Antibody Fv design against a Methylophaga CheW-like protein

The binder covers a surface of loops, helices and a little strand on the CheW-like domain-containing protein from Methylophaga, where hydrophobic side chains lie alongside charged ones. All structures and outcomes here are computational predictions, and none comes from an experiment.

Target sequence, possibly one domain of the protein: MSEQLHREQWLCFQVENEMYAHPAHQVREILSYIKPVPVPGSLACIEGVLNIRGEIVTIASCRHLLGMTRYAASEHIIIVETVVGLFGISVDEVDKIKLLNKEEMELTQASSDYSPVKATINDQQQLLILTDFDRCVKELENYE

Starting Fv: VH: QVQLQESGPGLVKPSQTLSLTCSFSGFSMIRDAAMIGWIRQPSGKGLEWLAYISLLDLINYNPSLKSRLTISKDTSKNQVSLKITSVTAADTAVYFCARIRDRAFDYWGQGTLVTVSS VL: DIQMTQSTSSLSASVGDRVTITCRASQRIGNGVAWYQQKPGKAVKLLIYYTDDLQSGVPSRFSGSGSGTDYTLTISSLQQEDFATYFCQQSVNGLLTFGQGTKLEIK

Predicted starting complex, target first:
Amino acid sequence: MSEQLHREQWLCFQVENEMYAHPAHQVREILSYIKPVPVPGSLACIEGVLNIRGEIVTIASCRHLLGMTRYAASEHIIIVETVVGLFGISVDEVDKIKLLNKEEMELTQASSDYSPVKATINDQQQLLILTDFDRCVKELENYE
Amino acid sequence: QVQLQESGPGLVKPSQTLSLTCSFSGFSMIRDAAMIGWIRQPSGKGLEWLAYISLLDLINYNPSLKSRLTISKDTSKNQVSLKITSVTAADTAVYFCARIRDRAFDYWGQGTLVTVSS
Amino acid sequence: DIQMTQSTSSLSASVGDRVTITCRASQRIGNGVAWYQQKPGKAVKLLIYYTDDLQSGVPSRFSGSGSGTDYTLTISSLQQEDFATYFCQQSVNGLLTFGQGTKLEIK
């Protein structure tokens, strides 16, 4: 059925008690939060690096990417595959995987394809903010 | 020192497009994890949020005005612009730009009056 | 749409008084409430963010509290410079709404 062809799995997570989601096929793994090793001179949104099975992975704060600077404990790090390799995003809490229909998404009016927020969707009276970190991490390198 | 300054046309005729520019200094949108937003206030009335934008084009608009608003940035000039199409007398207000951090407008410009009149 | 209601449009008080200004949300909201001070001829000033965090440079006589639908700004000992209009603001899902404002006048 055509409806099934337009449904994709999305990993849901929270920041400041608001619900976000990322394409599940890009998620390599989910870690319990480990404080990254700081990198001097890095951007405010870069928490540092972690060694994940021999790979040095940069960890950014989802809070800072969303313009939030107040400290709050993160419970999880989402490791995603991006155009620049593996990248980690710390979030308040990972929730569940949902199957979402692309045709029900409302695209944002972003002026560039590197925006981390791509769309919104109402799922059973809950607003989900749909993210894609794949290209925004490459743009972050341009500012370092 | 954080500073924001609005510039606009002063007077706009009905049905035209209102264009506003916010010039800012004393902070970096990327280094300070900051966004820029627009708020307006009609004479003797309260504050109404219009839009905001981040360095990475995280953009939100007031839903009641979304179809008429366009926000954009020019990071090389430290400027953020707002356009409001098809203006009417109801768009007469003082327009403010402000920095957004931690879900709040922590530094505001002084505002610029825009009057919509034939 | 989430509405923020400041039921008192004007409030009279004397220097030294303890003043409480209230704001009610039309539904439960999180801790993303901010409070602002506006005086004629002056830039709008942030006082409180995240419901109870004091903005840098704001006197400690200002405090915020609240949860659910009910939020307050308190001035513990009113000073001459505190006579102004005060606005609350909420943020939910990246959308922002201000209350109508409460004008604090000298008695």

HC and LC mark the binder's heavy and light chains. Numbering runs sequentially along each chain and follows no antibody scheme.

In the starting model, CDR-H2 lays leucines against target L66, P116, V117, E139, L140 and Y143, and CDR-H1 also reaches Y143. CDR-H3 meets the target's G67–R70 loop and its acidic pair E16 and E18, while the light chain touches target E16, E18, R70 and L127. Each mutant is built on the incumbent, the best design so far, and compared with it.

Mutant 1. HC M35A ranks far worse. The CDR-H1 methionine only grazes target L66, yet with alanine the model cannot place the binder reliably. So light a contact does not explain the loss; the methionine may instead support the binder's own loops.

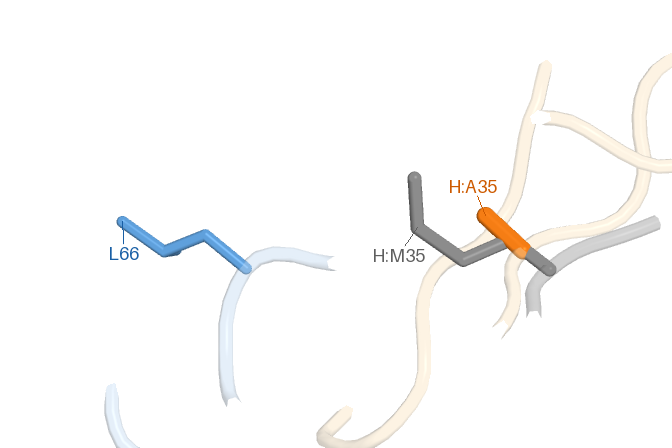
HC M35A near target L66, with the old side chain gray, the new one orange and the target blue. Only one of the repeated predictions is pictured each time, with dashes for its possible hydrogen bonds; the discussion ignores those that don't recur across predictions.

Mutant 2. HC R103G + LC V92L is much less likely to bind, by the model. HC R103 in CDR-H3 forms salt bridges with target E16 and E18 and a hydrogen bond to the E16 backbone, whereas LC V92 in CDR-L3 merely brushes E18. The mutant has no dependable binding geometry. Losing the positive charge opposite two glutamates is the likelier cause, though the edits are not separated.

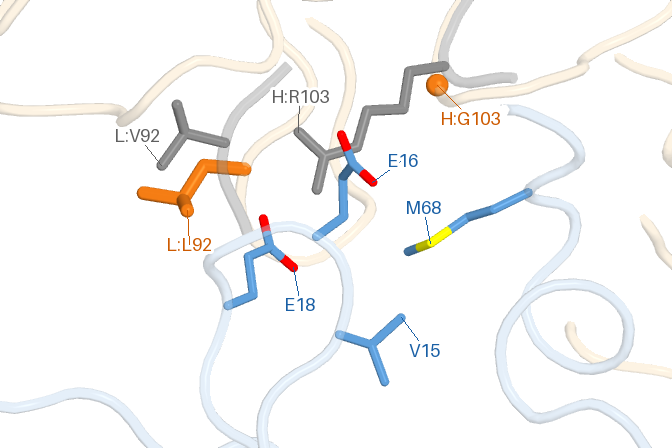
HC R103G + LC V92L with target V15, E16, E18 and M68.

Mutant 3. With HC A34V + LC T51V the modelled interface improves, and both edits enter the incumbent. Neither position, in CDR-H1 and CDR-L2 respectively, holds a steady target contact before or after. Elsewhere, HC L56 gains contact with target C136. A change in loop packing could be responsible, but neither valine can be credited from this mutant alone.

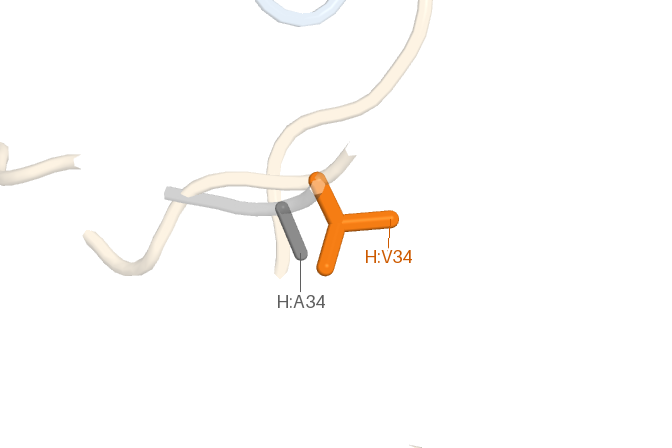
HC A34V, with no target residue near enough to draw.

Mutant 4. HC I30W + HC D102H is predicted to bind far more weakly. HC I30 in CDR-H1 rests against target Y143. HC D102 in CDR-H3 pairs its backbone with that of target G67, and hydrogen-bonds to the T69 side chain and the backbone of T69 and R70. After the edits, no convincing complex forms. Histidine probably cannot replace a small carboxylate in this network, although the bulky tryptophan may also interfere.

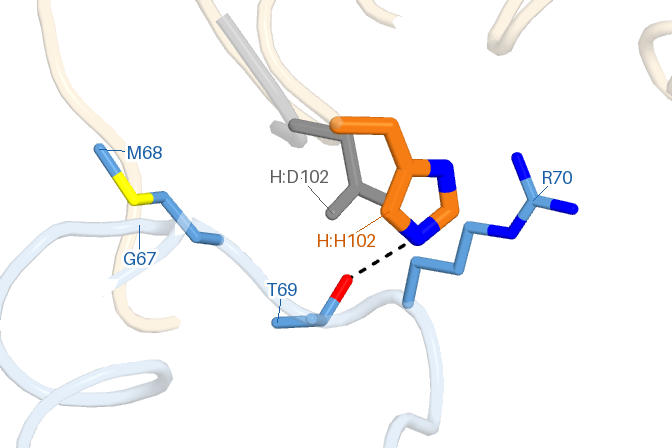
HC D102H beside target G67, M68, T69 and R70.

Mutant 5. HC I100Q + LC I29V ranks better and becomes the incumbent. One edit puts a polar side chain at the base of CDR-H3, and the other shortens a hydrophobic one in CDR-L1. Neither the old nor the new residues consistently touch the target, so contacts leave the gain unexplained.

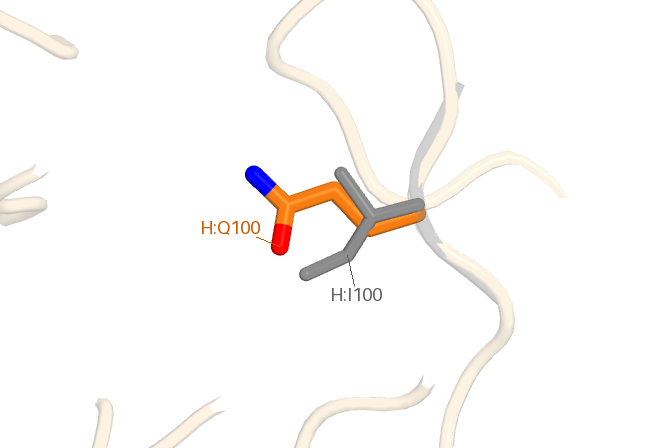
HC I100Q, with no target residue within drawing range.

Mutant 6. LC V51T, a return to the starting residue, ranks about the same, so the incumbent keeps valine. Neither side chain engages the target steadily, though HC R103 picks up a packing contact with target E16. This suggests that HC A34V mattered more in mutant 3, with the caveat that the background has since changed.

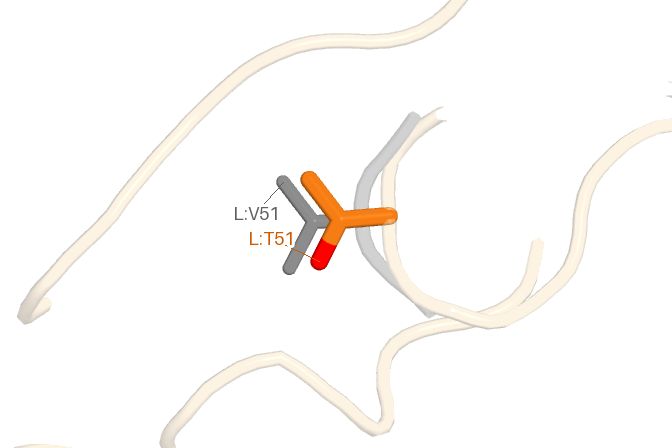
LC V51T, with no target residue close enough to show.

Mutant 7. With HC Y61R + HC D102W the modelled interface deteriorates sharply. HC Y61 in CDR-H2 only skims target Q109 and A110, while HC D102 holds its hydrogen bonds to the target's G67–R70 loop despite the like charge of nearby E16. The model finds no trustworthy placement for the mutant. As in mutant 4, a ring replacing the aspartate is the main suspect, but again it has a companion edit.

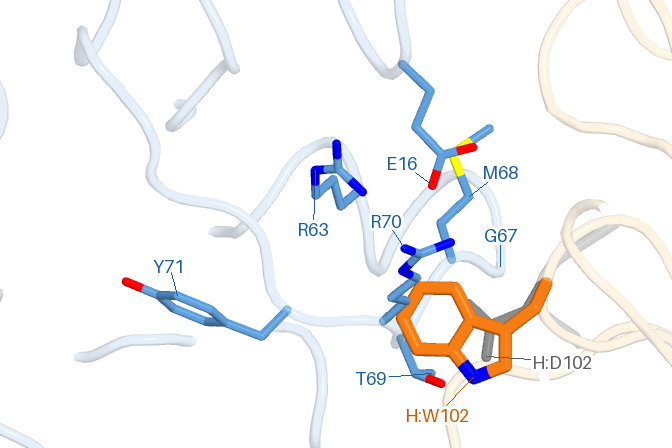
HC D102W laid onto the earlier design's pose, with target residues including E16, G67, M68, T69 and R70.

Mutant 8. HC L56F + LC V51T ranks far worse. HC L56 in CDR-H2 nestles against the target's helical C136, E139 and L140. Phenylalanine keeps the last two but trades C136 for target C45 and L65. It also takes over the backbone hydrogen bond to target S115 from HC D57, which loses contact with target Y114. LC V51T alone made little difference, so the phenylalanine is implicated, perhaps because its ring shifts the loop.

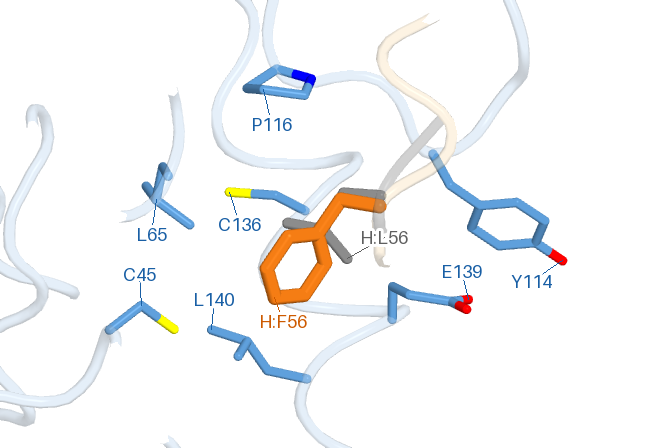
HC L56F among target C45, L65, Y114, C136, E139 and L140.

Mutant 9. HC A33M + LC V92L leaves predicted binding essentially unchanged and is not kept. In CDR-H1, methionine reaches target C45 and L65 where alanine met H64, and the LC leucine sits more fully against target E18. Meanwhile HC L56 loses target C136 and HC R103 loses target M68, so gains and losses may cancel. The tolerance of LC V92L here also points to HC R103G as the problem in mutant 2.

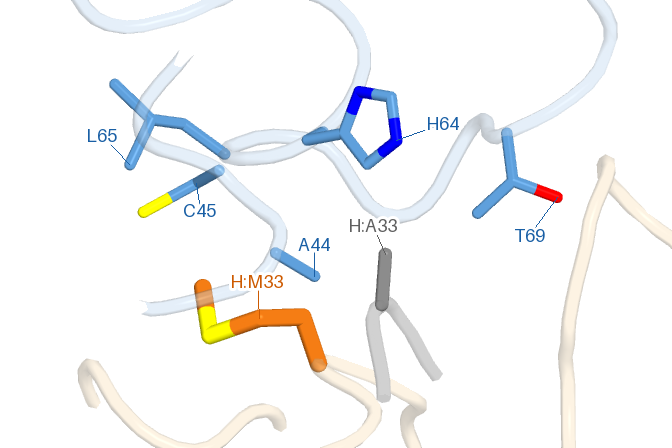
HC A33M with target A44, C45, H64, L65 and T69.

Mutant 10. HC L56F + LC V92Y is predicted to bind much more weakly. The LC tyrosine, like the valine, makes only glancing contact with target E18. The phenylalanine again exchanges target C136 for C45 and L65 and bonds to the S115 backbone, while HC D57 loses target Y114. The repeated pattern suggests that the aromatic ring fits poorly despite its new contacts.

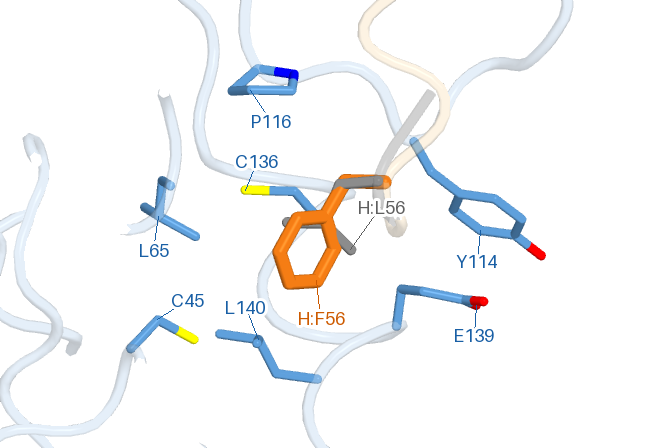
HC L56F with target C45, L65, Y114, P116, C136, E139 and L140.

Mutant 11. By the model, HC R103G + LC D53E is far less likely to bind. The incumbent has salt bridges from HC R103 to target E16 and E18, and from LC D53 in CDR-L2 to target R70. The mutant cannot be positioned with confidence. Glutamate preserves charge while glycine removes it, so HC R103G is again the probable cause, though the longer acid could contribute.

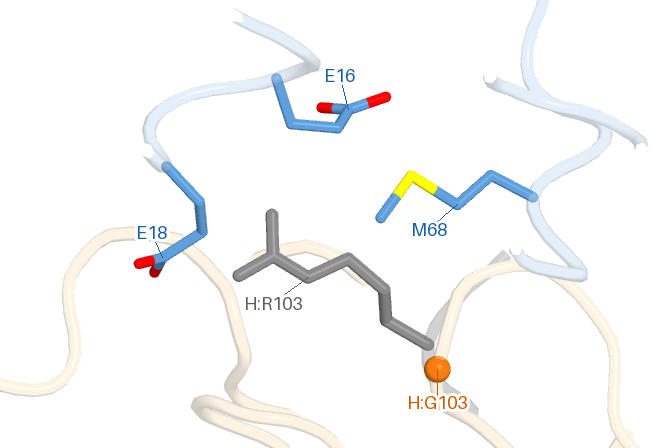
HC R103G opposite target E16, E18 and M68.

Mutant 12. HC R31T ranks roughly level with the incumbent, which stays. The CDR-H1 arginine lightly touches target G41, L43, A44 and Y143, and threonine retains only the faint contact with A44. These marginal contacts appear to add little in this background.

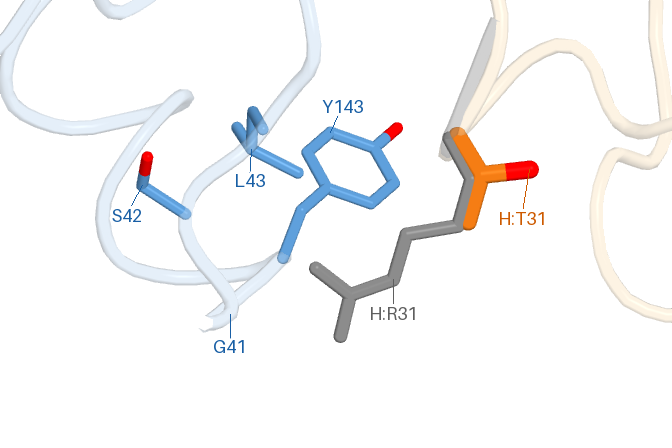
HC R31T near target G41, S42, L43 and Y143.

Mutant 13. HC L56I ranks worse. Isoleucine keeps target L140 but meets L65 and P116 in place of C136 and E139. Its neighbour HC D57 loses target Y114 and comes close to the like-charged target E139. As with phenylalanine, hydrophobicity alone seems insufficient, and leucine's shape probably seats the loop better.

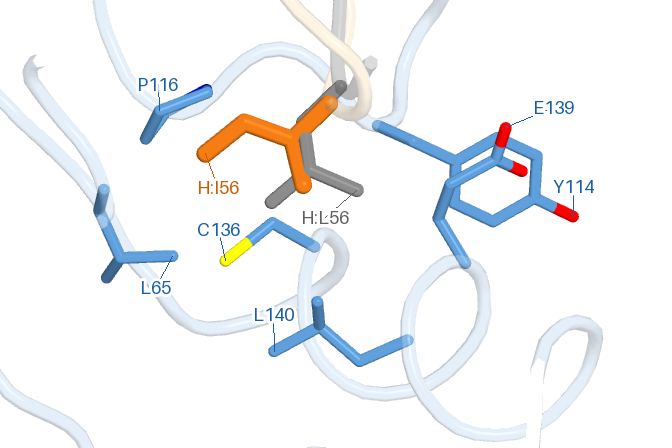
HC L56I among target L65, Y114, P116, C136, E139 and L140.

Mutant 14. HC L55G is predicted to bind more tightly and becomes the incumbent. The CDR-H2 leucine leans on target Y143, whereas glycine has no lasting target contact. Elsewhere, HC I30 gains target L43, HC R31 forms a backbone-to-backbone hydrogen bond with target A44, and HC L58 gains target P116. HC L56 loses target C136 and HC R103 loses target M68. Less bulk or greater backbone freedom may let CDR-H1 and CDR-H2 settle more favorably.

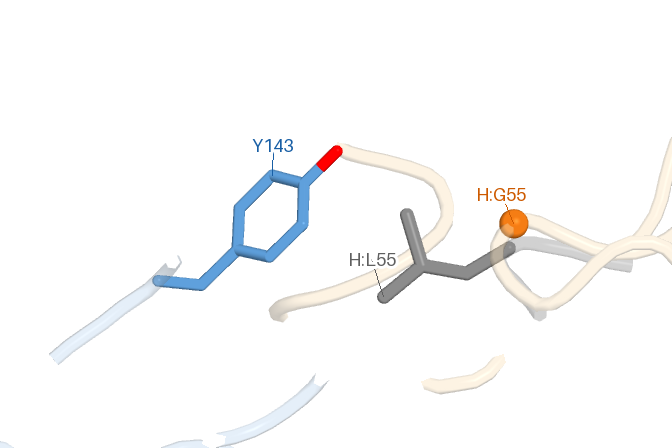
HC L55G beside target Y143.

Mutant 15. The modelled interface deteriorates severely with HC I59P. The CDR-H2 isoleucine lies against target A110, and with proline no reliable complex emerges. Proline restricts the backbone and lacks an amide hydrogen, so it may distort this segment as well as removing the isoleucine contact.

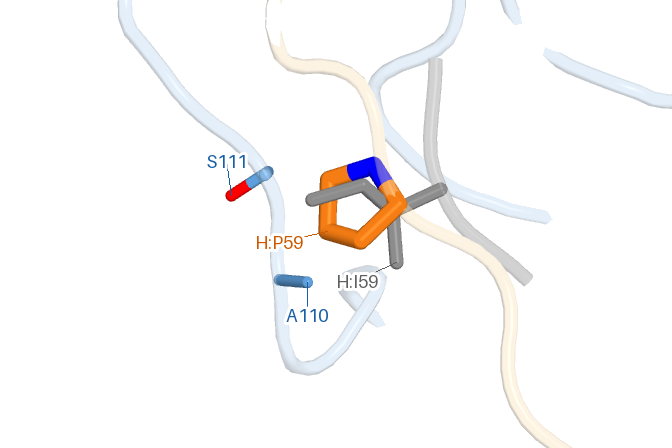
HC I59P next to target A110 and S111.

The best design is mutant 14, which ranks far better than the start and has a confidently predicted interface. It carries HC A34V + HC L55G + HC I100Q + LC I29V + LC T51V.

Final Fv: VH: QVQLQESGPGLVKPSQTLSLTCSFSGFSMIRDAVMIGWIRQPSGKGLEWLAYISGLDLINYNPSLKSRLTISKDTSKNQVSLKITSVTAADTAVYFCARQRDRAFDYWGQGTLVTVSS VL: DIQMTQSTSSLSASVGDRVTITCRASQRVGNGVAWYQQKPGKAVKLLIYYVDDLQSGVPSRFSGSGSGTDYTLTISSLQQEDFATYFCQQSVNGLLTFGQGTKLEIK

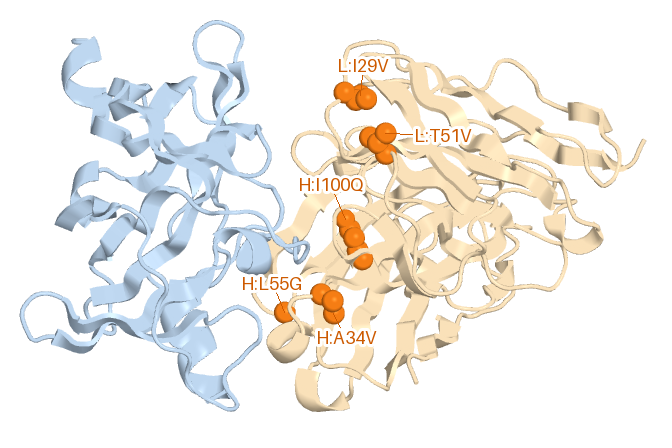
The final complex, with the target pale blue, the binder pale orange and side chains that differ from the start as orange spheres.

On the polar part of this target, the predictions favor arginine at HC 103 opposite target E16 and E18, and a small hydrogen-bonding aspartate at HC 102 against the target's G67–R70 loop. Both preferences are inferred from paired edits. LC Y50 and LC D53 add an aromatic ring and an acid beside target R70.

On the hydrophobic part, the predictions favor leucine at HC 56 against target E139 and L140. Aliphatic side chains also cover target L43 and Y143 from HC 30, target L66, P116 and V117 from HC 58, and target A110 from HC 59. Glycine is preferred to leucine at HC 55. None of the newly adopted residues steadily touches the target, so positions that may shape the loops deserve attention.

The predictions disfavor alanine at HC 35, phenylalanine or isoleucine at HC 56 and proline at HC 59, as well as designs with a ring at HC 102 or glycine at HC 103.